# Nanobody edits against a Helicobacter pylori tetratricopeptide repeat protein

Target, a tetratricopeptide repeat protein from Helicobacter pylori (possibly one domain of it): GVLYQKGEGVEKDLTKAAYFYSKACDLKYGGGCGNLGVLYQKGEGVEKDLTKAAYFYSKACELKESFGCGALAVLYINGQGVEKDLTKADQYISKACKLGDQEACEVLKEK

Starting nanobody, numbered sequentially along the chain: QVQLQESGGGLVQPGGSLRLSCAASGTDISRSRTGWYRQAPGKERELVASINMYGTAKYAESVEGRFTISRDNVKNTLYLQMNSLKPEDTAMYYCRDDYSDSWGQGTQVTVSS

All structures and binding effects here are model predictions, and experiments might show otherwise.

## Step 1: M53F

M53F, in the binder's CDR2, is predicted to be neutral. M53 lies against the target's F67, G70 and A71. Phenylalanine covers the same patch, reaches target V74 and makes a backbone hydrogen bond to target E103. However, the binder shifts and its R31 loses a hydrogen bond to target N35, so gains and losses may cancel. The starting design remains the parent, the best design so far and the one on which the next edit is made.

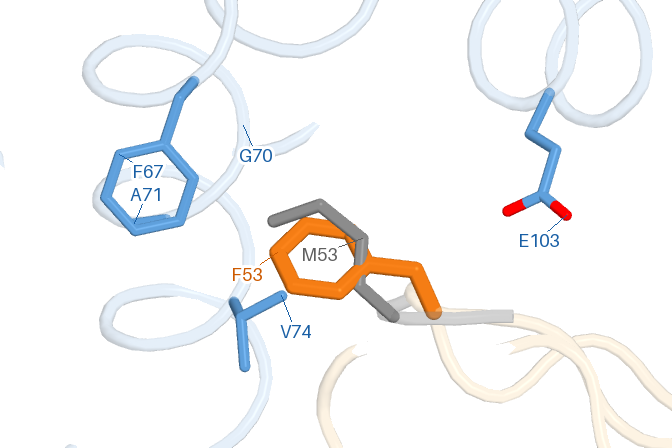
M53F beside target F67, G70, A71, V74 and E103, with the old side chain in gray, the new one in orange and target residues in blue. Throughout, dashed lines are the polar contacts of just the one model drawn; the discussion ignores those that don't recur across predictions.

## Step 2: R33L, Y54Q, T56F

Combining R33L in CDR1 with Y54Q and T56F in CDR2 is predicted to be severely damaging. In the parent, R33 forms a salt bridge with target E103, and T56 only grazes target V107 and E110. Y54 rests on target G70, I93, D101, A104 and V107, and hydrogen-bonds to that D101. The variant has no reliable binding pose. Removing both a charge pair and a well-seated ring could explain this, though the edits cannot be judged separately. None is kept.

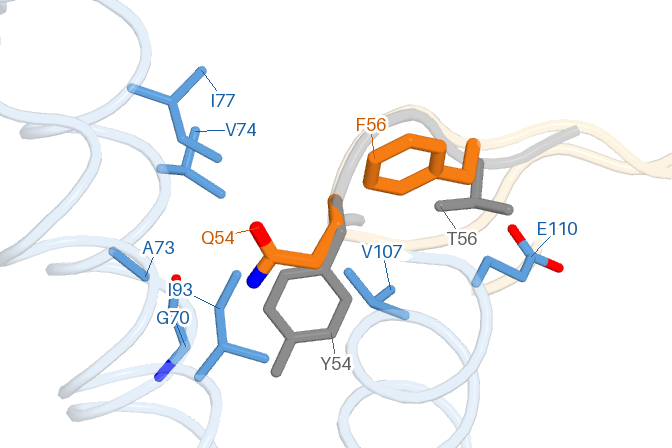
Y54Q and T56F near target G70, V74, I93, V107 and E110, with the variant laid onto the parent's pose.

## Step 3: K58H

The CDR2 edit K58H is predicted to be deleterious. K58 forms a salt bridge with target E106, which the shorter, mostly uncharged histidine is unlikely to maintain. The model cannot place this variant with confidence, so that explanation is an inference. K58 stays.

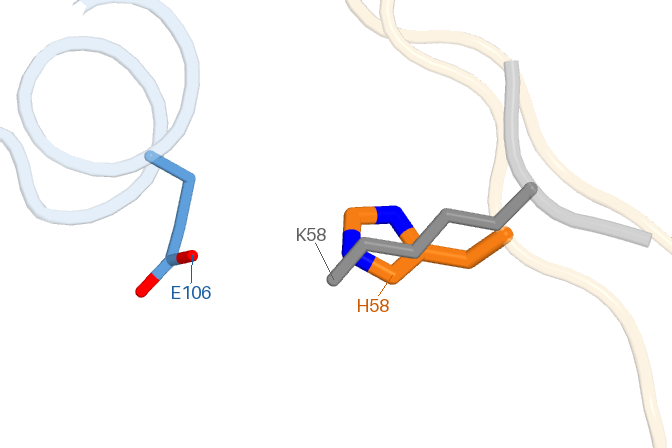
K58H with target E106.

## Step 4: N52K

A strongly deleterious effect is predicted for N52K in CDR2. N52 sits against target E103, and a lysine might seem well suited to such an acidic neighbor. Yet no dependable pose emerges, leaving no new contacts to explain the result. The parent is unchanged.

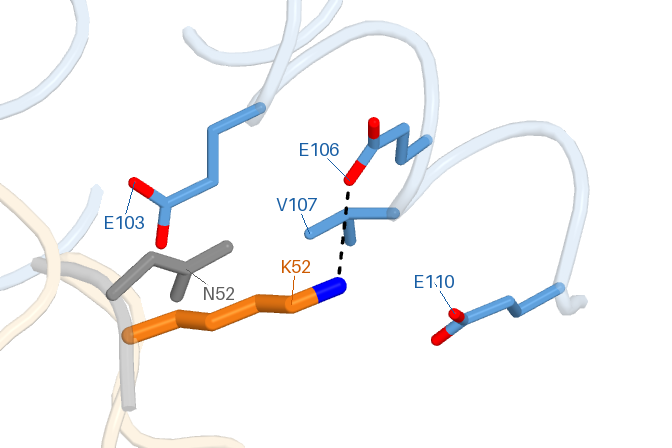
N52K near target E103, E106, V107 and E110.

## Step 5: S30M

S30M, in CDR1, is predicted to be beneficial. The serine makes no lasting contact with the target, whereas methionine reaches target V38, Q41 and F67. Its long, flexible, nonpolar side chain probably helps by covering a largely hydrophobic surface that serine leaves unused. This variant becomes the parent.

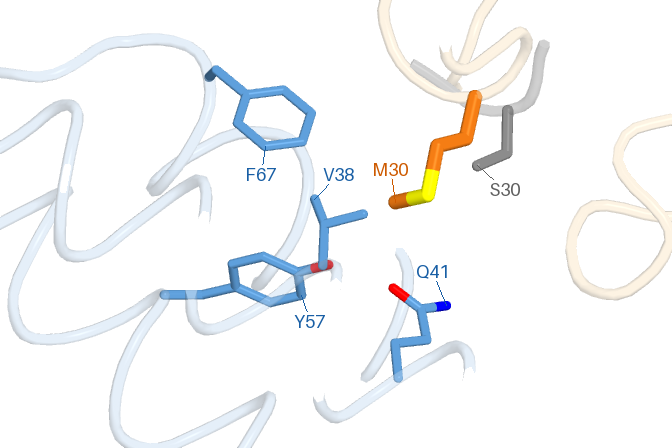
S30M among target V38, Q41, Y57 and F67.

## Step 6: D101N

Changing the binder's own D101, in CDR3, to asparagine is predicted to be tolerated, with no clear gain. Neither side chain holds a contact with the target, which is consistent with the lost charge mattering little here. The edit is not carried forward.

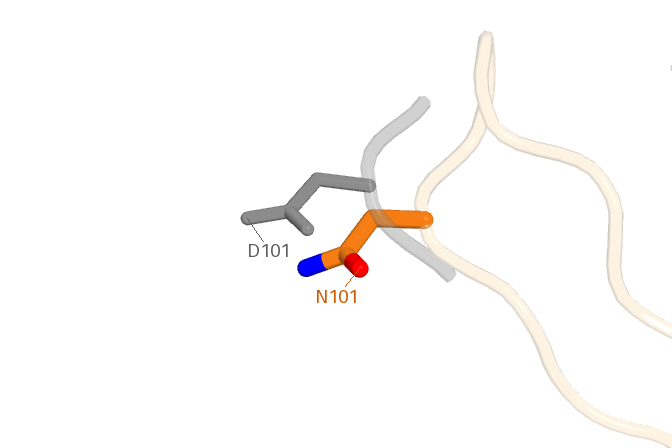
Binder edit D101N, with no target residue close enough to draw.

## Step 7: T56E

For T56E in CDR2, the predicted effect is neutral. The threonine just brushes target V107. Glutamate packs against that valine but also brings a negative charge close to target E110, and the repulsion may offset the added contact. The parent keeps T56.

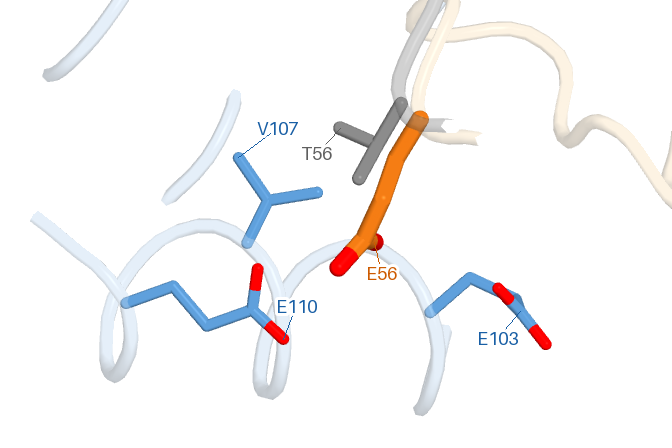
T56E near target E103, V107 and E110.

## Step 8: G26R, T27E, D28I

The adjacent CDR1 edits G26R, T27E and D28I are together predicted to be highly damaging. G26 and T27 make only glancing contact with target L3, while D28 forms a salt bridge with target K42. The variant cannot be docked with confidence. Isoleucine cannot pair with a lysine's charge, and replacing glycine may restrict the loop, but no single edit can be blamed. All are discarded.

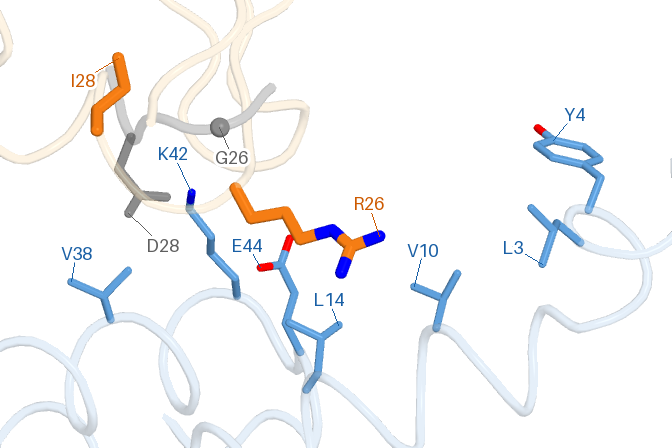
D28I and G26R with nearby target residues, including L3, Y4, V38, K42 and E44.

## Step 9: A57L

A57L, in CDR2, is predicted to be advantageous. Neither alanine nor leucine touches the target consistently, so the contacts do not explain the gain. An effect on how the loop is supported is possible but unproven. The new parent carries S30M and A57L.

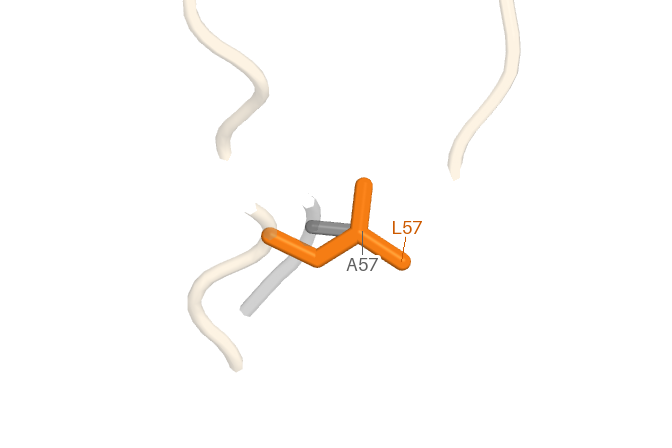
A57L, with no target residue within drawing range.

## Step 10: N52K

On this parent, N52K is predicted to be strongly deleterious. N52 packs against target E103 and hydrogen-bonds to it. Lysine keeps the packing and trades that bond for a salt bridge with target E106. The backbones of binder M53 and Y54 gain hydrogen bonds to E103, and binder D28 is no longer close to the like charge of target E44.

Against these apparent gains, binder R33 loses both its packing and its salt bridge with E103. That loss may contribute, but the contacts do not readily account for so large a drop. The edit is not kept.

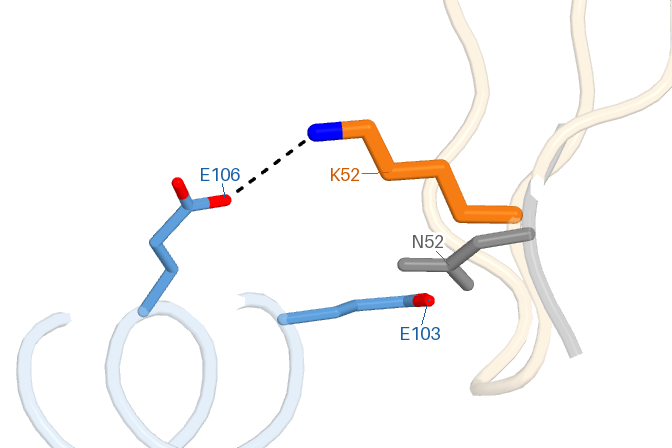
N52K beside target E103 and E106.

## Step 11: D28P, N52H, Y54W

D28P in CDR1, with N52H and Y54W in CDR2, is predicted to be very damaging. The set replaces the binder's partners for target K42 and E103, along with the tyrosine that spans target G70, V74, I93, A104 and V107. No trustworthy pose results. Proline has no charge and constrains the backbone, while tryptophan is bulkier than tyrosine and lacks its hydroxyl. Any of these changes could matter, and the parent stands.

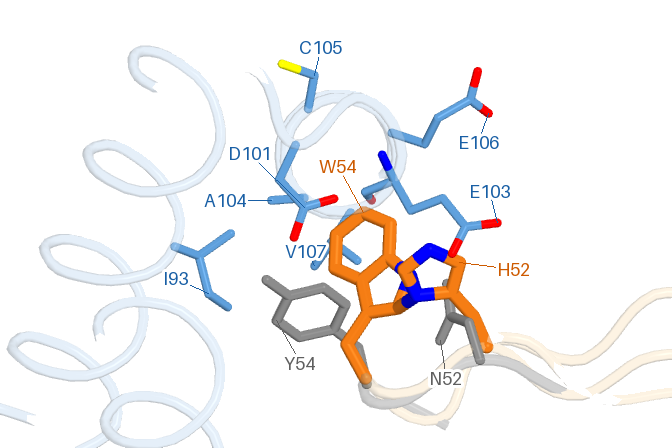
Y54W and N52H near target I93, D101, E103, A104, E106 and V107, with the variant laid onto the parent's pose.

## Step 12: D28Y, N52Y, Y54R

At the same positions, D28Y, N52Y and Y54R are predicted to be severely deleterious as a set. Here too the model finds no convincing pose. The edits remove the charge facing target K42, put a large ring beside target E103 and introduce a positive charge where Y54 covers mostly nonpolar residues. Their separate effects are unknown, and none is retained.

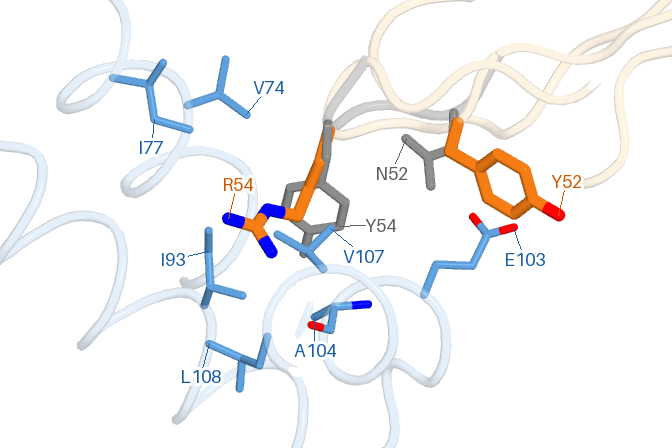
Y54R and N52Y near target V74, I93, E103, A104 and V107, with the variant laid onto the parent's pose.

## Step 13: Y54I

Y54I alone is predicted to be highly damaging. The tyrosine covers the target's nonpolar patch from G70 and V74 to A104 and V107, and hydrogen-bonds to target D101. Isoleucine is hydrophobic but shorter, branched and unable to make a side-chain hydrogen bond. The variant has no reliable pose, suggesting that this site needs more than hydrophobicity. Y54 stays.

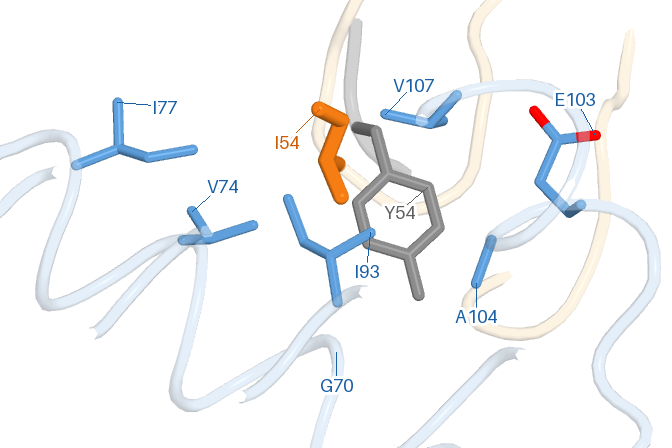
Y54I among target G70, V74, I77, I93, E103, A104 and V107.

## Step 14: I29L, N52K, D101N

Together, I29L in CDR1, N52K in CDR2 and D101N in CDR3 are predicted to be beneficial. Binder positions 29 and 101 have no stable target contact before or after. K52 packs against target E103 and forms a salt bridge with target E106, replacing the asparagine's hydrogen bond to E103.

The binder also shifts. Its D28 leaves target E44 and settles against target V38, its M30 exchanges V38 for target F67, and its M53 backbone hydrogen-bonds to E103. Binder R33 stops packing on E103.

N52K alone makes the same salt bridge on the same parent and fares far worse, so that bridge is not enough to explain the gain. The lysine's effect appears to depend on I29L, D101N or both. All three edits pass into the new parent.

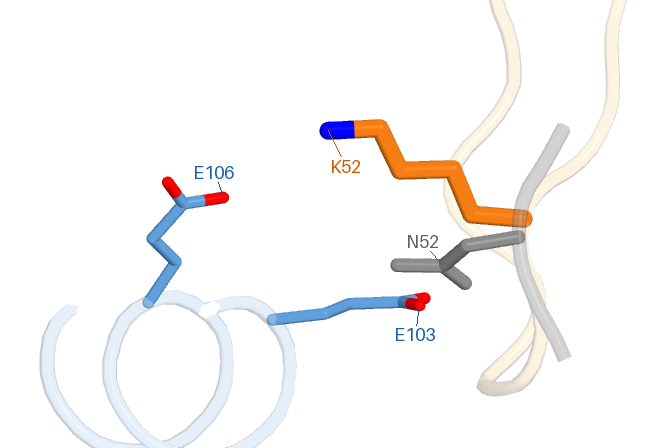
N52K in the triple variant, with target E103 and E106.

## Step 15: R31F, M53F, Y54N

The prediction for R31F in CDR1, combined with M53F and Y54N in CDR2, is a strongly deleterious effect. R31 hydrogen-bonds to target N35 and lies against target F67, while M53 and Y54 cover the adjoining nonpolar surface. The variant's pose is too uncertain to read. M53F alone is neutral on the starting design, which points tentatively to the loss of R31's polar tip, Y54's ring or both. The parent is retained.

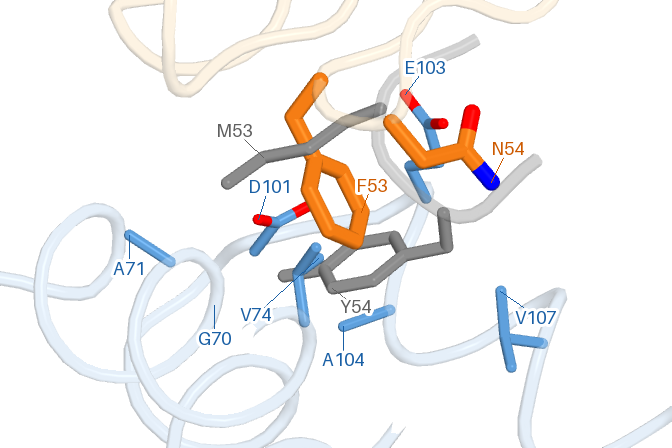
Y54N and M53F near target G70, A71, V74, D101, E103, A104 and V107.

## Step 16: T27A

In CDR1, T27A is predicted to be deleterious. T27 makes a backbone hydrogen bond to target K42, whereas alanine only skims that residue. Since the bond involves the backbone, threonine's branched side chain may help by holding the loop in a suitable shape. T27 is kept.

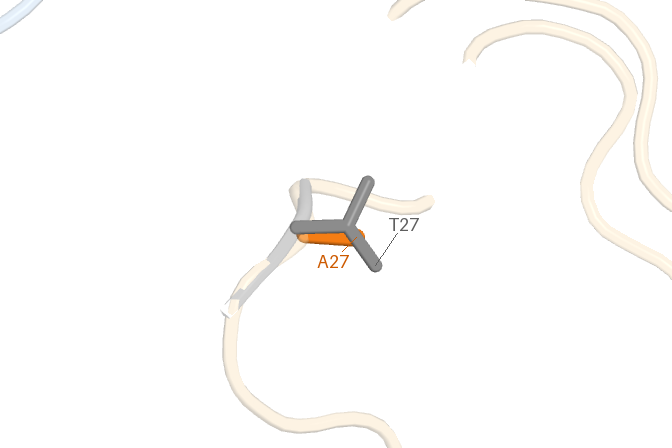
T27A, with no target residue near enough to be shown.

## Step 17: Y54K

Y54K is predicted to be severely damaging. The parent's tyrosine combines broad packing with a hydrogen bond to target D101 and a backbone bond to target E103. Lysine could in principle pair with those acids, but the variant has no credible pose. As with isoleucine, the likely problem is the loss of a flat ring with a polar tip. The parent is unchanged.

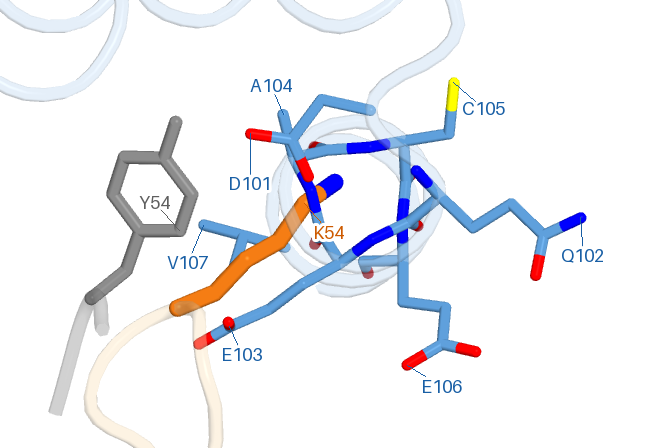
Y54K near target D101, E103, A104, E106 and V107, with the variant laid onto the parent's pose.

## Step 18: G55N

A damaging effect is predicted for G55N in CDR2. Both glycine and asparagine make only marginal contact with target E103. Binder T56 gains a hydrogen bond to E103, but binder K52 loses its salt bridge with target E106, and binder M30 comes off target Q41. These changes elsewhere suggest that glycine allows a loop shape that asparagine disturbs. G55 stays.

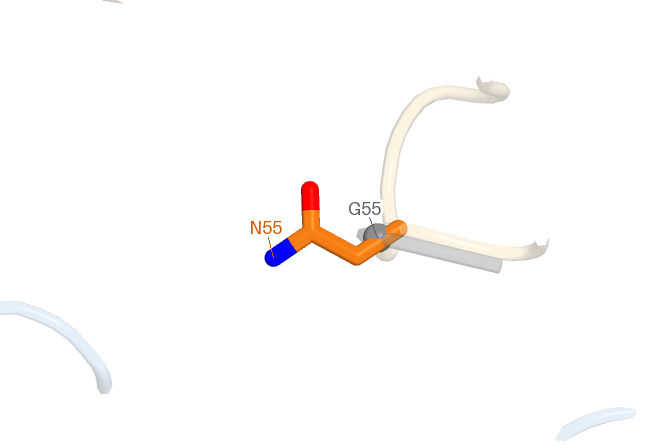
G55N, with no target residue close enough to appear.

## The resulting design

The best design overall comes from step 14 and carries I29L, S30M, N52K, A57L and D101N: QVQLQESGGGLVQPGGSLRLSCAASGTDLMRSRTGWYRQAPGKERELVASIKMYGTLKYAESVEGRFTISRDNVKNTLYLQMNSLKPEDTAMYYCRDDYSNSWGQGTQVTVSS

It is predicted to bind far better than the starting nanobody, and its interface is modelled with confidence.

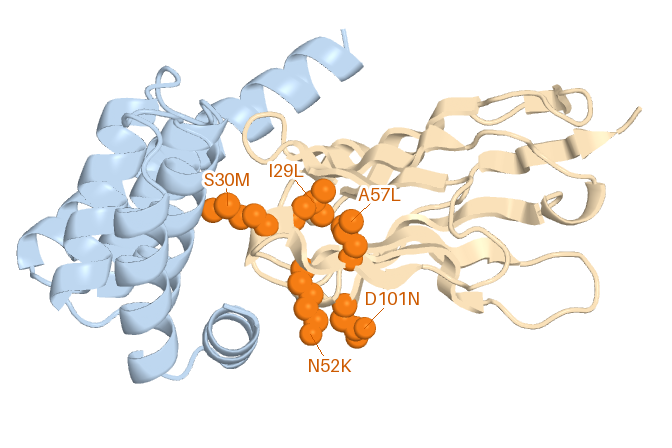
The whole final complex, with the target in pale blue, the binder in pale orange and side chains that differ from the start as orange spheres.

## What this target wants from a binder

The predictions favor an interface carried by CDR1 and CDR2 on a mostly helical surface. Tyrosine at binder position 54 has the strongest support, covering target G70, V74, I93, A104 and V107 while hydrogen-bonding to target D101. Position 53 suits a sizeable nonpolar side chain, methionine or phenylalanine, over target F67, G70 and A71. Methionine at position 30 extends the packing to target Q41 and F67.

Around this core, the models favor complementary polar groups. Binder D28 pairs with target K42 and binder R31 bonds to target N35, although neither is edited alone. A lysine pairs with target E106: K58 in the starting design and K52 in the final one. The binder's framework adds contacts from N73, V74 and N76 to target Q41, K48 and K42, respectively. L57 is favored despite making no steady contact.

The predictions argue against replacing binder Y54, and against the edits T27A, G55N and K58H. An acid at binder position 56, near target E110, brings no predicted gain. N52K is best avoided on its own, since it is favored only in the company of I29L and D101N.